Minibinder changes against an HTH hxlR-type domain-containing protein

The target is an HTH hxlR-type domain-containing protein: MKRQDFGCAPGCSVEVTLDLIDGKWKGVILYHLQEGRLRFGELRKRLPNITQRMLTKQLRALEEDDLVIRKVYAEVPPRVDYELSETGQRLRPVIDALKAWGDDNRARLDAASQARAAGAGKARSQKDMTSRLSREPQPA

The starting binder has 69 residues: SSSSDDDYELEDAKDAAMALLELAPGGKHKKKIEKIKKELEEAAEKGDKKKIKELATEALKILEEEKSS

The structures and binding effects described here may be plausible, but all are computed and none is measured.

In the Ala56Ser mutant, the binder's predicted hold on the target is unchanged. Position 56, in the binder's third helix, rests against Pro78 in a target loop, and serine does so just as alanine does. The added hydroxyl finds no partner on the target. Elsewhere, binder Asp5 gains a salt bridge to target Lys45 and binder Ala19 reaches target Val72, without evident benefit. The starting design remains the baseline.

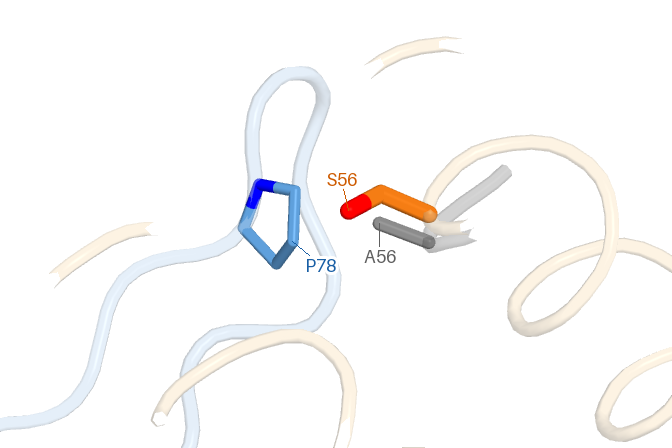
Ala56Ser beside target Pro78, with the old side chain in gray, the new one in orange and the target in blue. The close-ups each come from a single predicted structure, whose polar contacts are dashed; only those that persist from model to model count as bonds in the text.

Following Glu22Asp, with the baseline as reference, computed affinity is maintained. Glu22, in the binder's first helix, forms salt bridges with Arg60 on a target helix and Arg70 on a target strand. Aspartate is shorter by a methylene but still reaches these arginines, so the site appears to tolerate either length of acid. The baseline keeps Glu22.

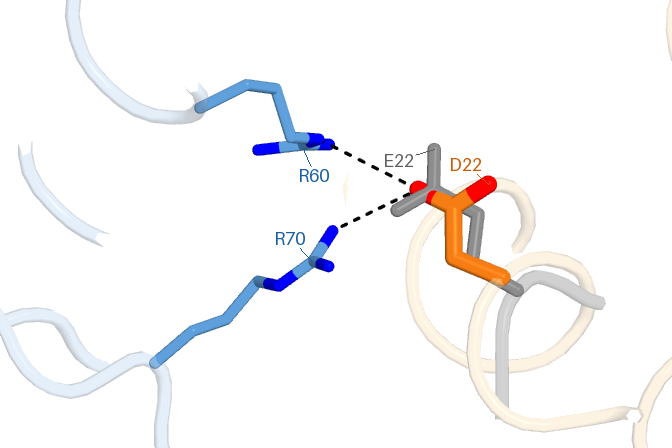
Glu22Asp with target Arg60 and Arg70.

Where Ala16Gly/Ala19Ser/Lys38Arg is made, the binder's predicted affinity climbs. In the first helix, Ser19 keeps alanine's contact with target Arg70, adds a hydrogen bond to it and also meets target Val72. Ala16 lies against target Pro78 and Arg79, whereas Gly16 only grazes target Pro78 and Val80. Position 38, in the second helix, makes no lasting contact with the target as either residue. The new hydrogen bond could explain the gain, as could a closer fit over the glycine, but the changes are not tested apart. This mutant becomes the baseline.

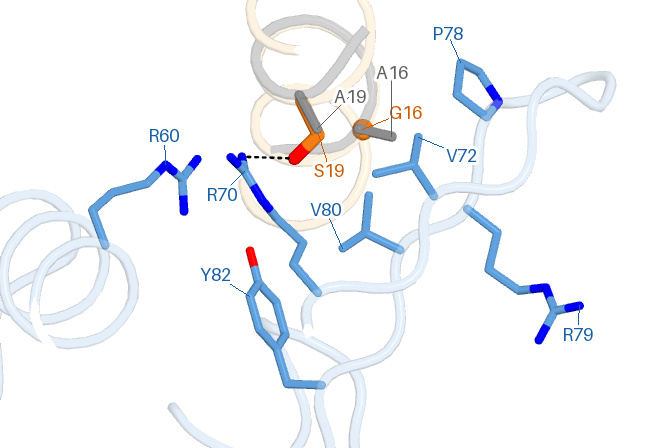
Ala19Ser and Ala16Gly with target residues including Arg70, Val72, Pro78 and Val80.

Tyr8Gln/Ser19Trp leaves the modelled hold on the target far looser than the baseline's. Binder Tyr8 spreads its ring across Gly41, Arg44 and Lys45 of a target helix, and glutamine retains only the Gly41 contact. Trp19 touches target Arg70, Val72 and Pro78 but gives up serine's hydrogen bond. Binder Asp15 also loses its salt bridge to target Arg60, while binder Leu20 and Ala56 part from target Val72 and Pro78, respectively. The bulky indole may be prying the surfaces apart, though the missing tyrosine could matter too. The pair is dropped.

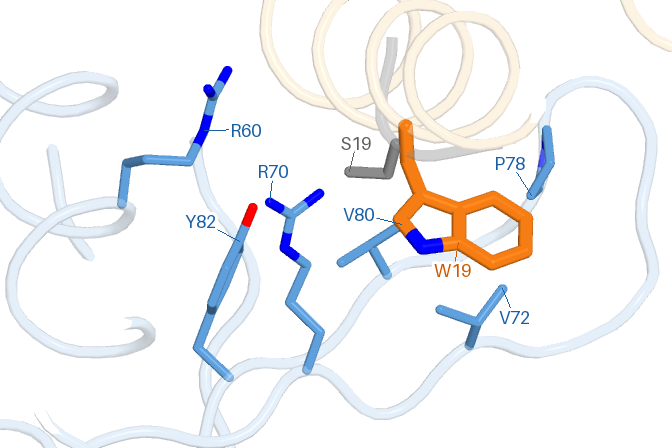
Ser19Trp with target residues including Arg70, Val72 and Pro78.

The predicted effect of Asp12Asn/Asp15Met on binding is negative. Both positions lie in the binder's first helix. Asn12 stays against target Arg39, with its backbone hydrogen bond going to target Phe40 instead of Gly41. Met15 keeps aspartate's contact with target Phe40, but its uncharged, greasy side chain replaces neither the salt bridge to target Arg60 nor the hydrogen bond to target Tyr82. That looks like the larger chemical loss, although this mutant alone cannot assign the blame. Neither change is kept.

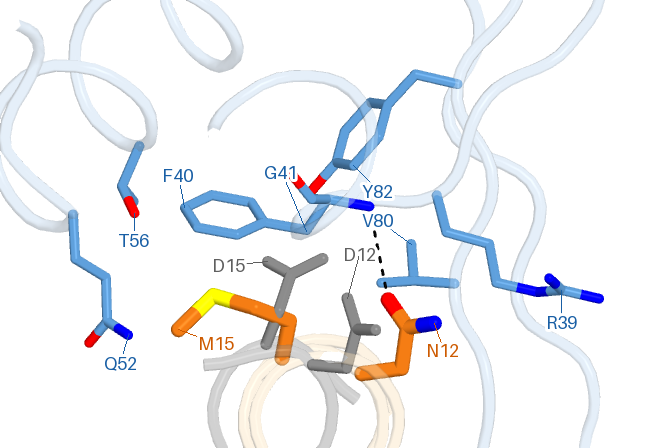
Asp12Asn and Asp15Met with target residues including Arg39, Phe40, Gly41 and Tyr82.

It would seem from the prediction that Ala13Ile leaves affinity for the target higher. Ala13, in the binder's first helix, has no regular contact with the target, whereas the longer, branched isoleucine reaches Pro77 in the target loop. A proline ring offers a nonpolar surface, and covering it probably supplies the gain. Ile13 joins the baseline.

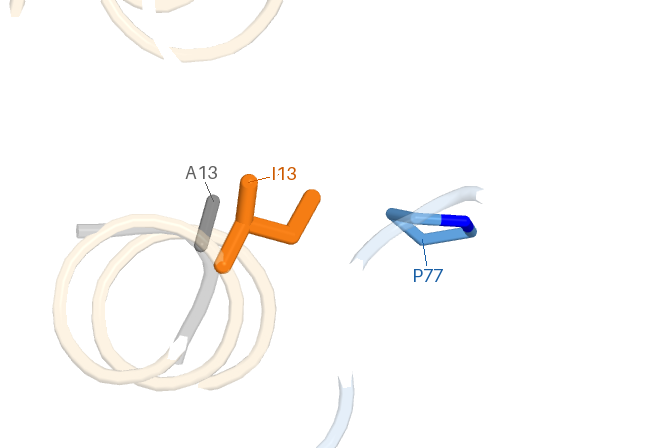
Ala13Ile beside target Pro77.

In the Glu11Tyr/Asp15Met mutant, the binder's computed grip is weaker. Glu11, in the first helix, lies along target Phe40, Arg44 and Gln52 and pairs its charge with Arg44. Tyrosine keeps Phe40 and Gln52 but loses the arginine. Met15 touches target Phe40 and Thr56, again without aspartate's bonds to target Arg60 and Tyr82. Binder Asp12 also loses its hydrogen bond to the target's Phe40 backbone. A new salt bridge from binder Glu45 to target Arg53 apparently does not make up for these polar losses, and the baseline stands.

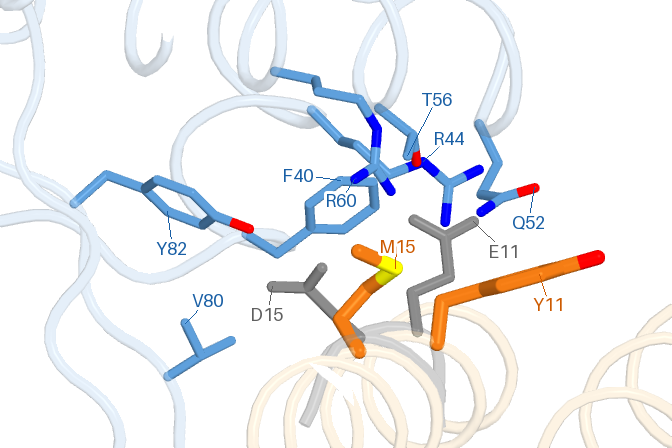
Asp15Met and Glu11Tyr with target residues including Phe40, Arg44, Arg60 and Tyr82.

Measured against the baseline's prediction, the affinity computed for Glu11Ala/Glu22Ser decreases. Ala11 touches only target Phe40, giving up Gln52 and the salt bridge to Arg44. Ser22 just brushes target Arg70, where glutamate pairs with both Arg60 and Arg70. Removing acids from opposite this arginine-rich surface is the likely cost, though the share of each is unknown. Both glutamates stay.

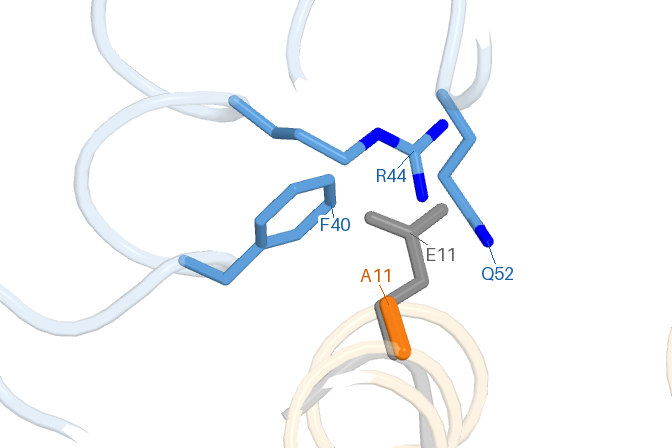
Glu11Ala with target Phe40, Arg44 and Gln52.

With Glu11Gln/Leu60Phe, the binder's modelled affinity is preserved. Gln11 covers the same target residues as glutamate and trades the Arg44 salt bridge for a hydrogen bond, which suggests that a neutral polar group can serve here. In the binder's third helix, Leu60 rests on target Ala74, Val76 and Pro78; phenylalanine shifts along that loop to Ala74, Glu75 and Val76. Each change seems to exchange like for like, though opposing effects could cancel. Neither is carried forward.

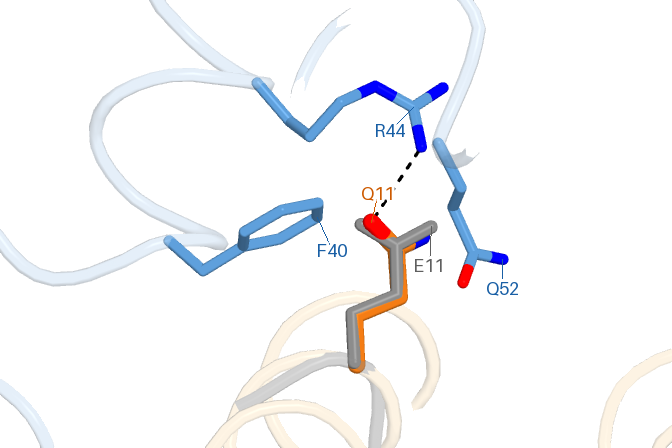
Glu11Gln with target Phe40, Arg44 and Gln52.

Gly16Asn/Leu23Glu/Ala44Asn leaves the predicted hold much looser than the baseline's. The mutant cannot be placed reliably on the target, so only the old contacts offer clues. Binder Gly16 sits close to target Pro78 and Val80, where asparagine may lack room. Binder Leu23 covers target Val72, a nonpolar partner ill suited to a charged glutamate. Ala44, in the binder's second helix, only skims target Gln52. Crowding and lost hydrophobic contact are both plausible causes, and all three changes are discarded.

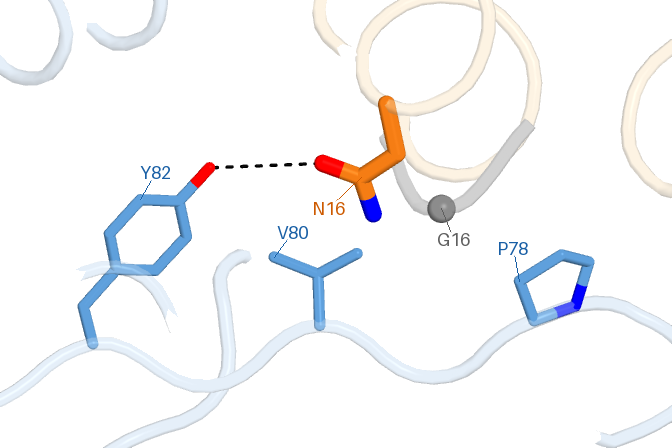
Gly16Asn with target Pro78, Val80 and Tyr82.

For Asp15Asn/Ala44Asn/Leu60Val, the computed effect on binding is negative. Asn15 retains the contact with target Phe40 and the hydrogen bond to target Tyr82, but has no charge to pair with target Arg60. Asn44 gains a hydrogen bond to target Gln52, while the smaller Val60 keeps target Val76 and Pro78 and lets go of Ala74. The lost salt bridge and reduced loop coverage may together outweigh the new bond. The baseline is unaltered.

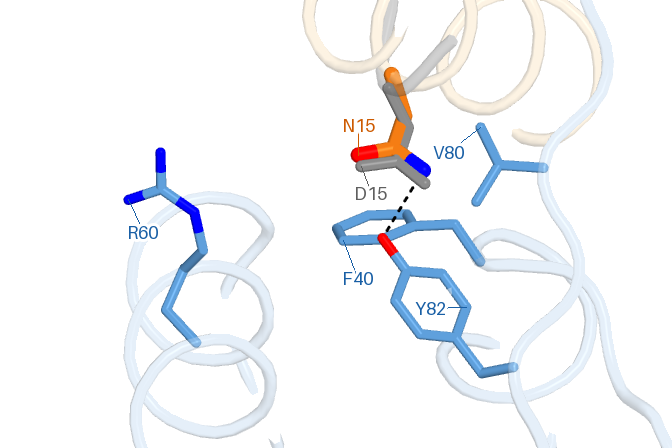
Asp15Asn with target Phe40, Arg60, Val80 and Tyr82.

Ser19Asp/Ala56Leu would seem to leave predicted affinity far lower. No trustworthy arrangement of the complex emerges, so any explanation is tentative. Aspartate might be expected to suit target Arg70, but binder Ser19 also lies against the nonpolar target Val72, where burying a charge could be costly. Leucine at binder position 56 may be too large for the space alanine fills beside target Pro78. The baseline keeps both small residues.

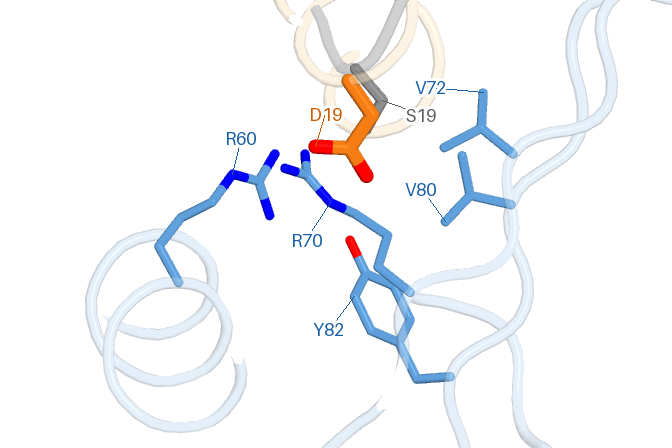
Ser19Asp, laid onto the baseline's pose, with target residues including Arg60, Arg70 and Val72.

In the Asp12Asn/Glu64Arg mutant, the expected hold on the target is about the same. Like aspartate, Asn12 lies against target Arg39 and hydrogen bonds to the backbone of target Phe40 and Gly41. Position 64, in the binder's third helix, stays out of steady reach of the target with either charge. Binder Glu9 picks up a salt bridge to target Arg39, with no clear overall gain, and the pair is not adopted.

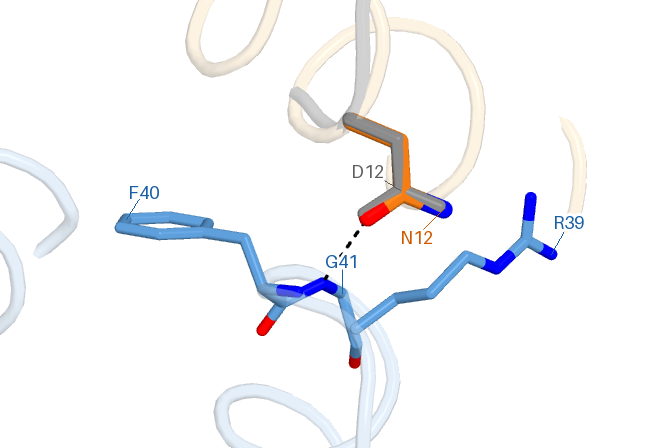
Asp12Asn with target Arg39, Phe40 and Gly41.

Following Asp12Asn alone, predicted affinity is maintained relative to the baseline. The contact with target Arg39 and the hydrogen bonds to the target's Phe40 and Gly41 backbone all persist. An amide oxygen can accept hydrogen bonds from backbone NH groups much as a carboxylate does, so shape seems to matter more than charge here. Asp12 remains in the baseline.

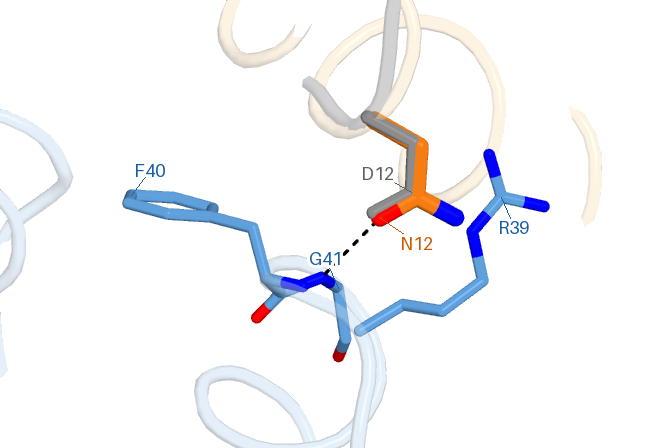
Asp12Asn on its own, with target Arg39, Phe40 and Gly41.

Where Asp15Met is made by itself, modelled affinity slips. Methionine lies against target Phe40 and Thr56, and binder Lys14 gains contact with target Gln52, but the Arg60 salt bridge and Tyr82 hydrogen bond to the target are gone. Nonpolar contact appears to be a poor substitute for them. This change could therefore account for the decline in both earlier mutants that carry it, which leaves the effect of Glu11Tyr unresolved. Asp15 stays.

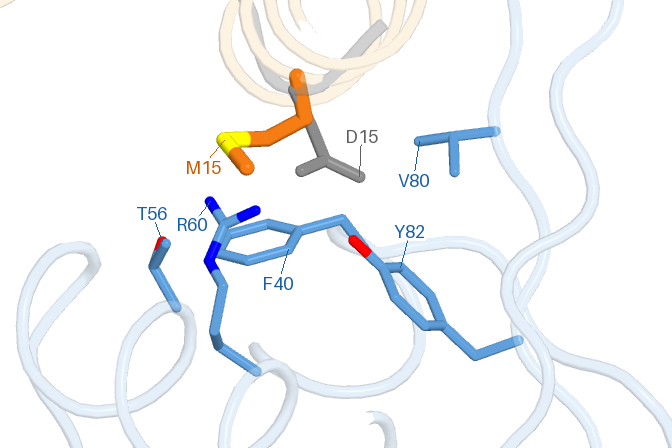
Asp15Met with target residues including Phe40, Thr56, Arg60 and Tyr82.

Glu22Arg leaves the computed hold looser than the baseline's. It puts a positive charge beside target Arg60 and Arg70, presumably turning attraction into repulsion, although Arg22 does find a salt bridge to target Glu63. Nearby, binder Asp15 switches its salt bridge from target Arg60 to Arg70, and binder Ser19 no longer rests against that second arginine. Together with the tolerated aspartate, this points to a preference for negative charge at position 22. The change is dropped.

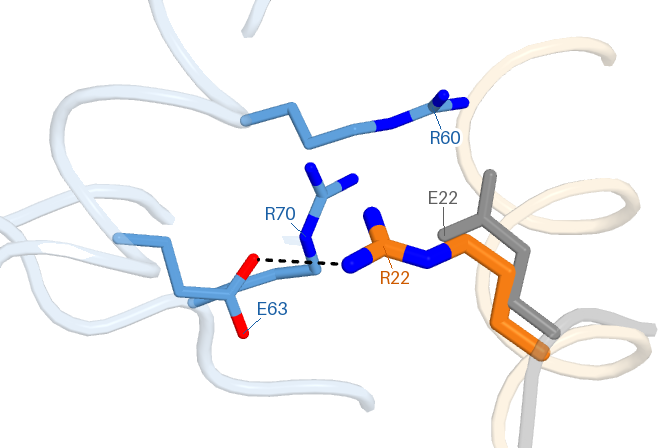
Glu22Arg with target Arg60, Glu63 and Arg70.

The predicted effect of Glu11Asp on binding is neutral. The shorter acid lies along less of the target, but it still touches target Phe40, keeps the salt bridge to Arg44 and adds a hydrogen bond to Gln52. Engaging Arg44 is what the tolerated residues at binder position 11 have in common. The baseline retains Glu11.

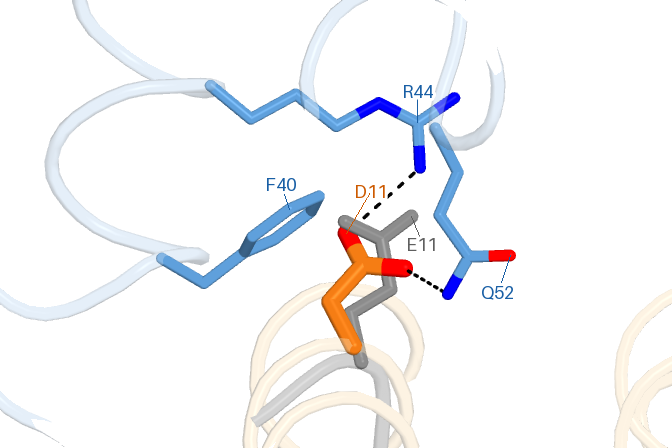
Glu11Asp with target Phe40, Arg44 and Gln52.

It would seem that Asp12Asn/Leu63Phe leaves computed affinity higher. Asn12 again preserves aspartate's contacts with target Arg39, Phe40 and Gly41. In the binder's third helix, Leu63 hardly reaches target Ala74, whereas the larger phenylalanine settles against it. Binder Glu9 gains a salt bridge to target Arg39, and binder Leu60 loses touch with target Pro78. Since Asp12Asn is neutral alone on this baseline, Phe63 is the likely source of the gain, perhaps through better coverage of the loop. Both changes are kept.

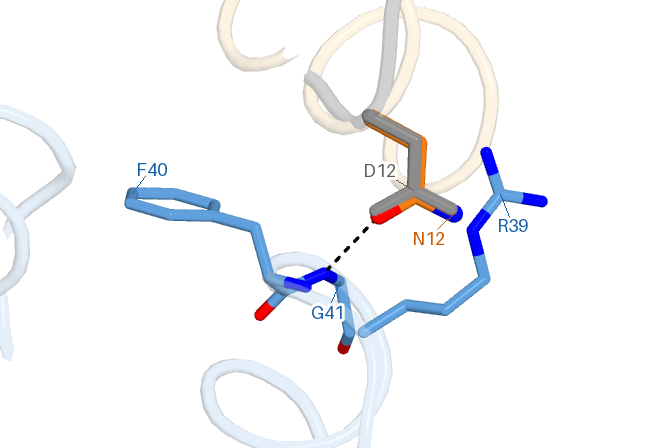
Asp12Asn, from the Asp12Asn/Leu63Phe mutant, with target Arg39, Phe40 and Gly41.

This last mutant, carrying Asp12Asn/Ala13Ile/Ala16Gly/Ala19Ser/Lys38Arg/Leu63Phe, is the best design overall. It is predicted to bind far better than the start, with a confidently modelled interface. Its sequence is: SSSSDDDYELENIKDGAMSLLELAPGGKHKKKIEKIKRELEEAAEKGDKKKIKELATEALKIFEEEKSS

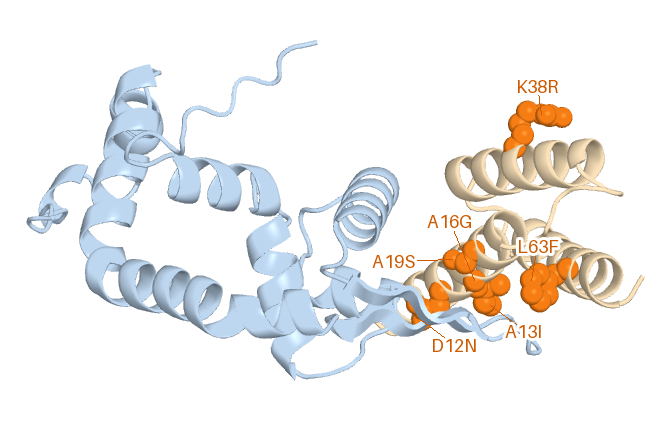
The final complex, with the target in pale blue, the binder in pale orange and side chains that differ from the start as orange spheres.

Against this target, the predictions favor a binder whose first helix offers acids to the exposed arginines. The clearest cases are aspartate at 15, bonded to target Arg60 and Tyr82, and glutamate or aspartate at 22, between target Arg60 and Arg70. Binder position 11 accepts an acid, and apparently glutamine, facing target Arg44, while position 12 takes aspartate or asparagine against the target's Phe40 and Gly41 backbone.

Along the target's strand and loop from Val72 to Pro78, the predictions favor nonpolar side chains, notably binder Ile13 on target Pro77 and Phe63 on target Ala74, with binder Leu20, Leu23 and Leu60 completing the patch. The best design also has Tyr8 across the target helix and small residues at 16, 19 and 56, with Ser19 hydrogen bonded to target Arg70. The changes to avoid are methionine at binder position 15 and arginine at 22. Larger side chains at 16, 19 or 56, a charge at 19 or 23, and loss of Tyr8 also look risky, though each appears only in combination with other changes.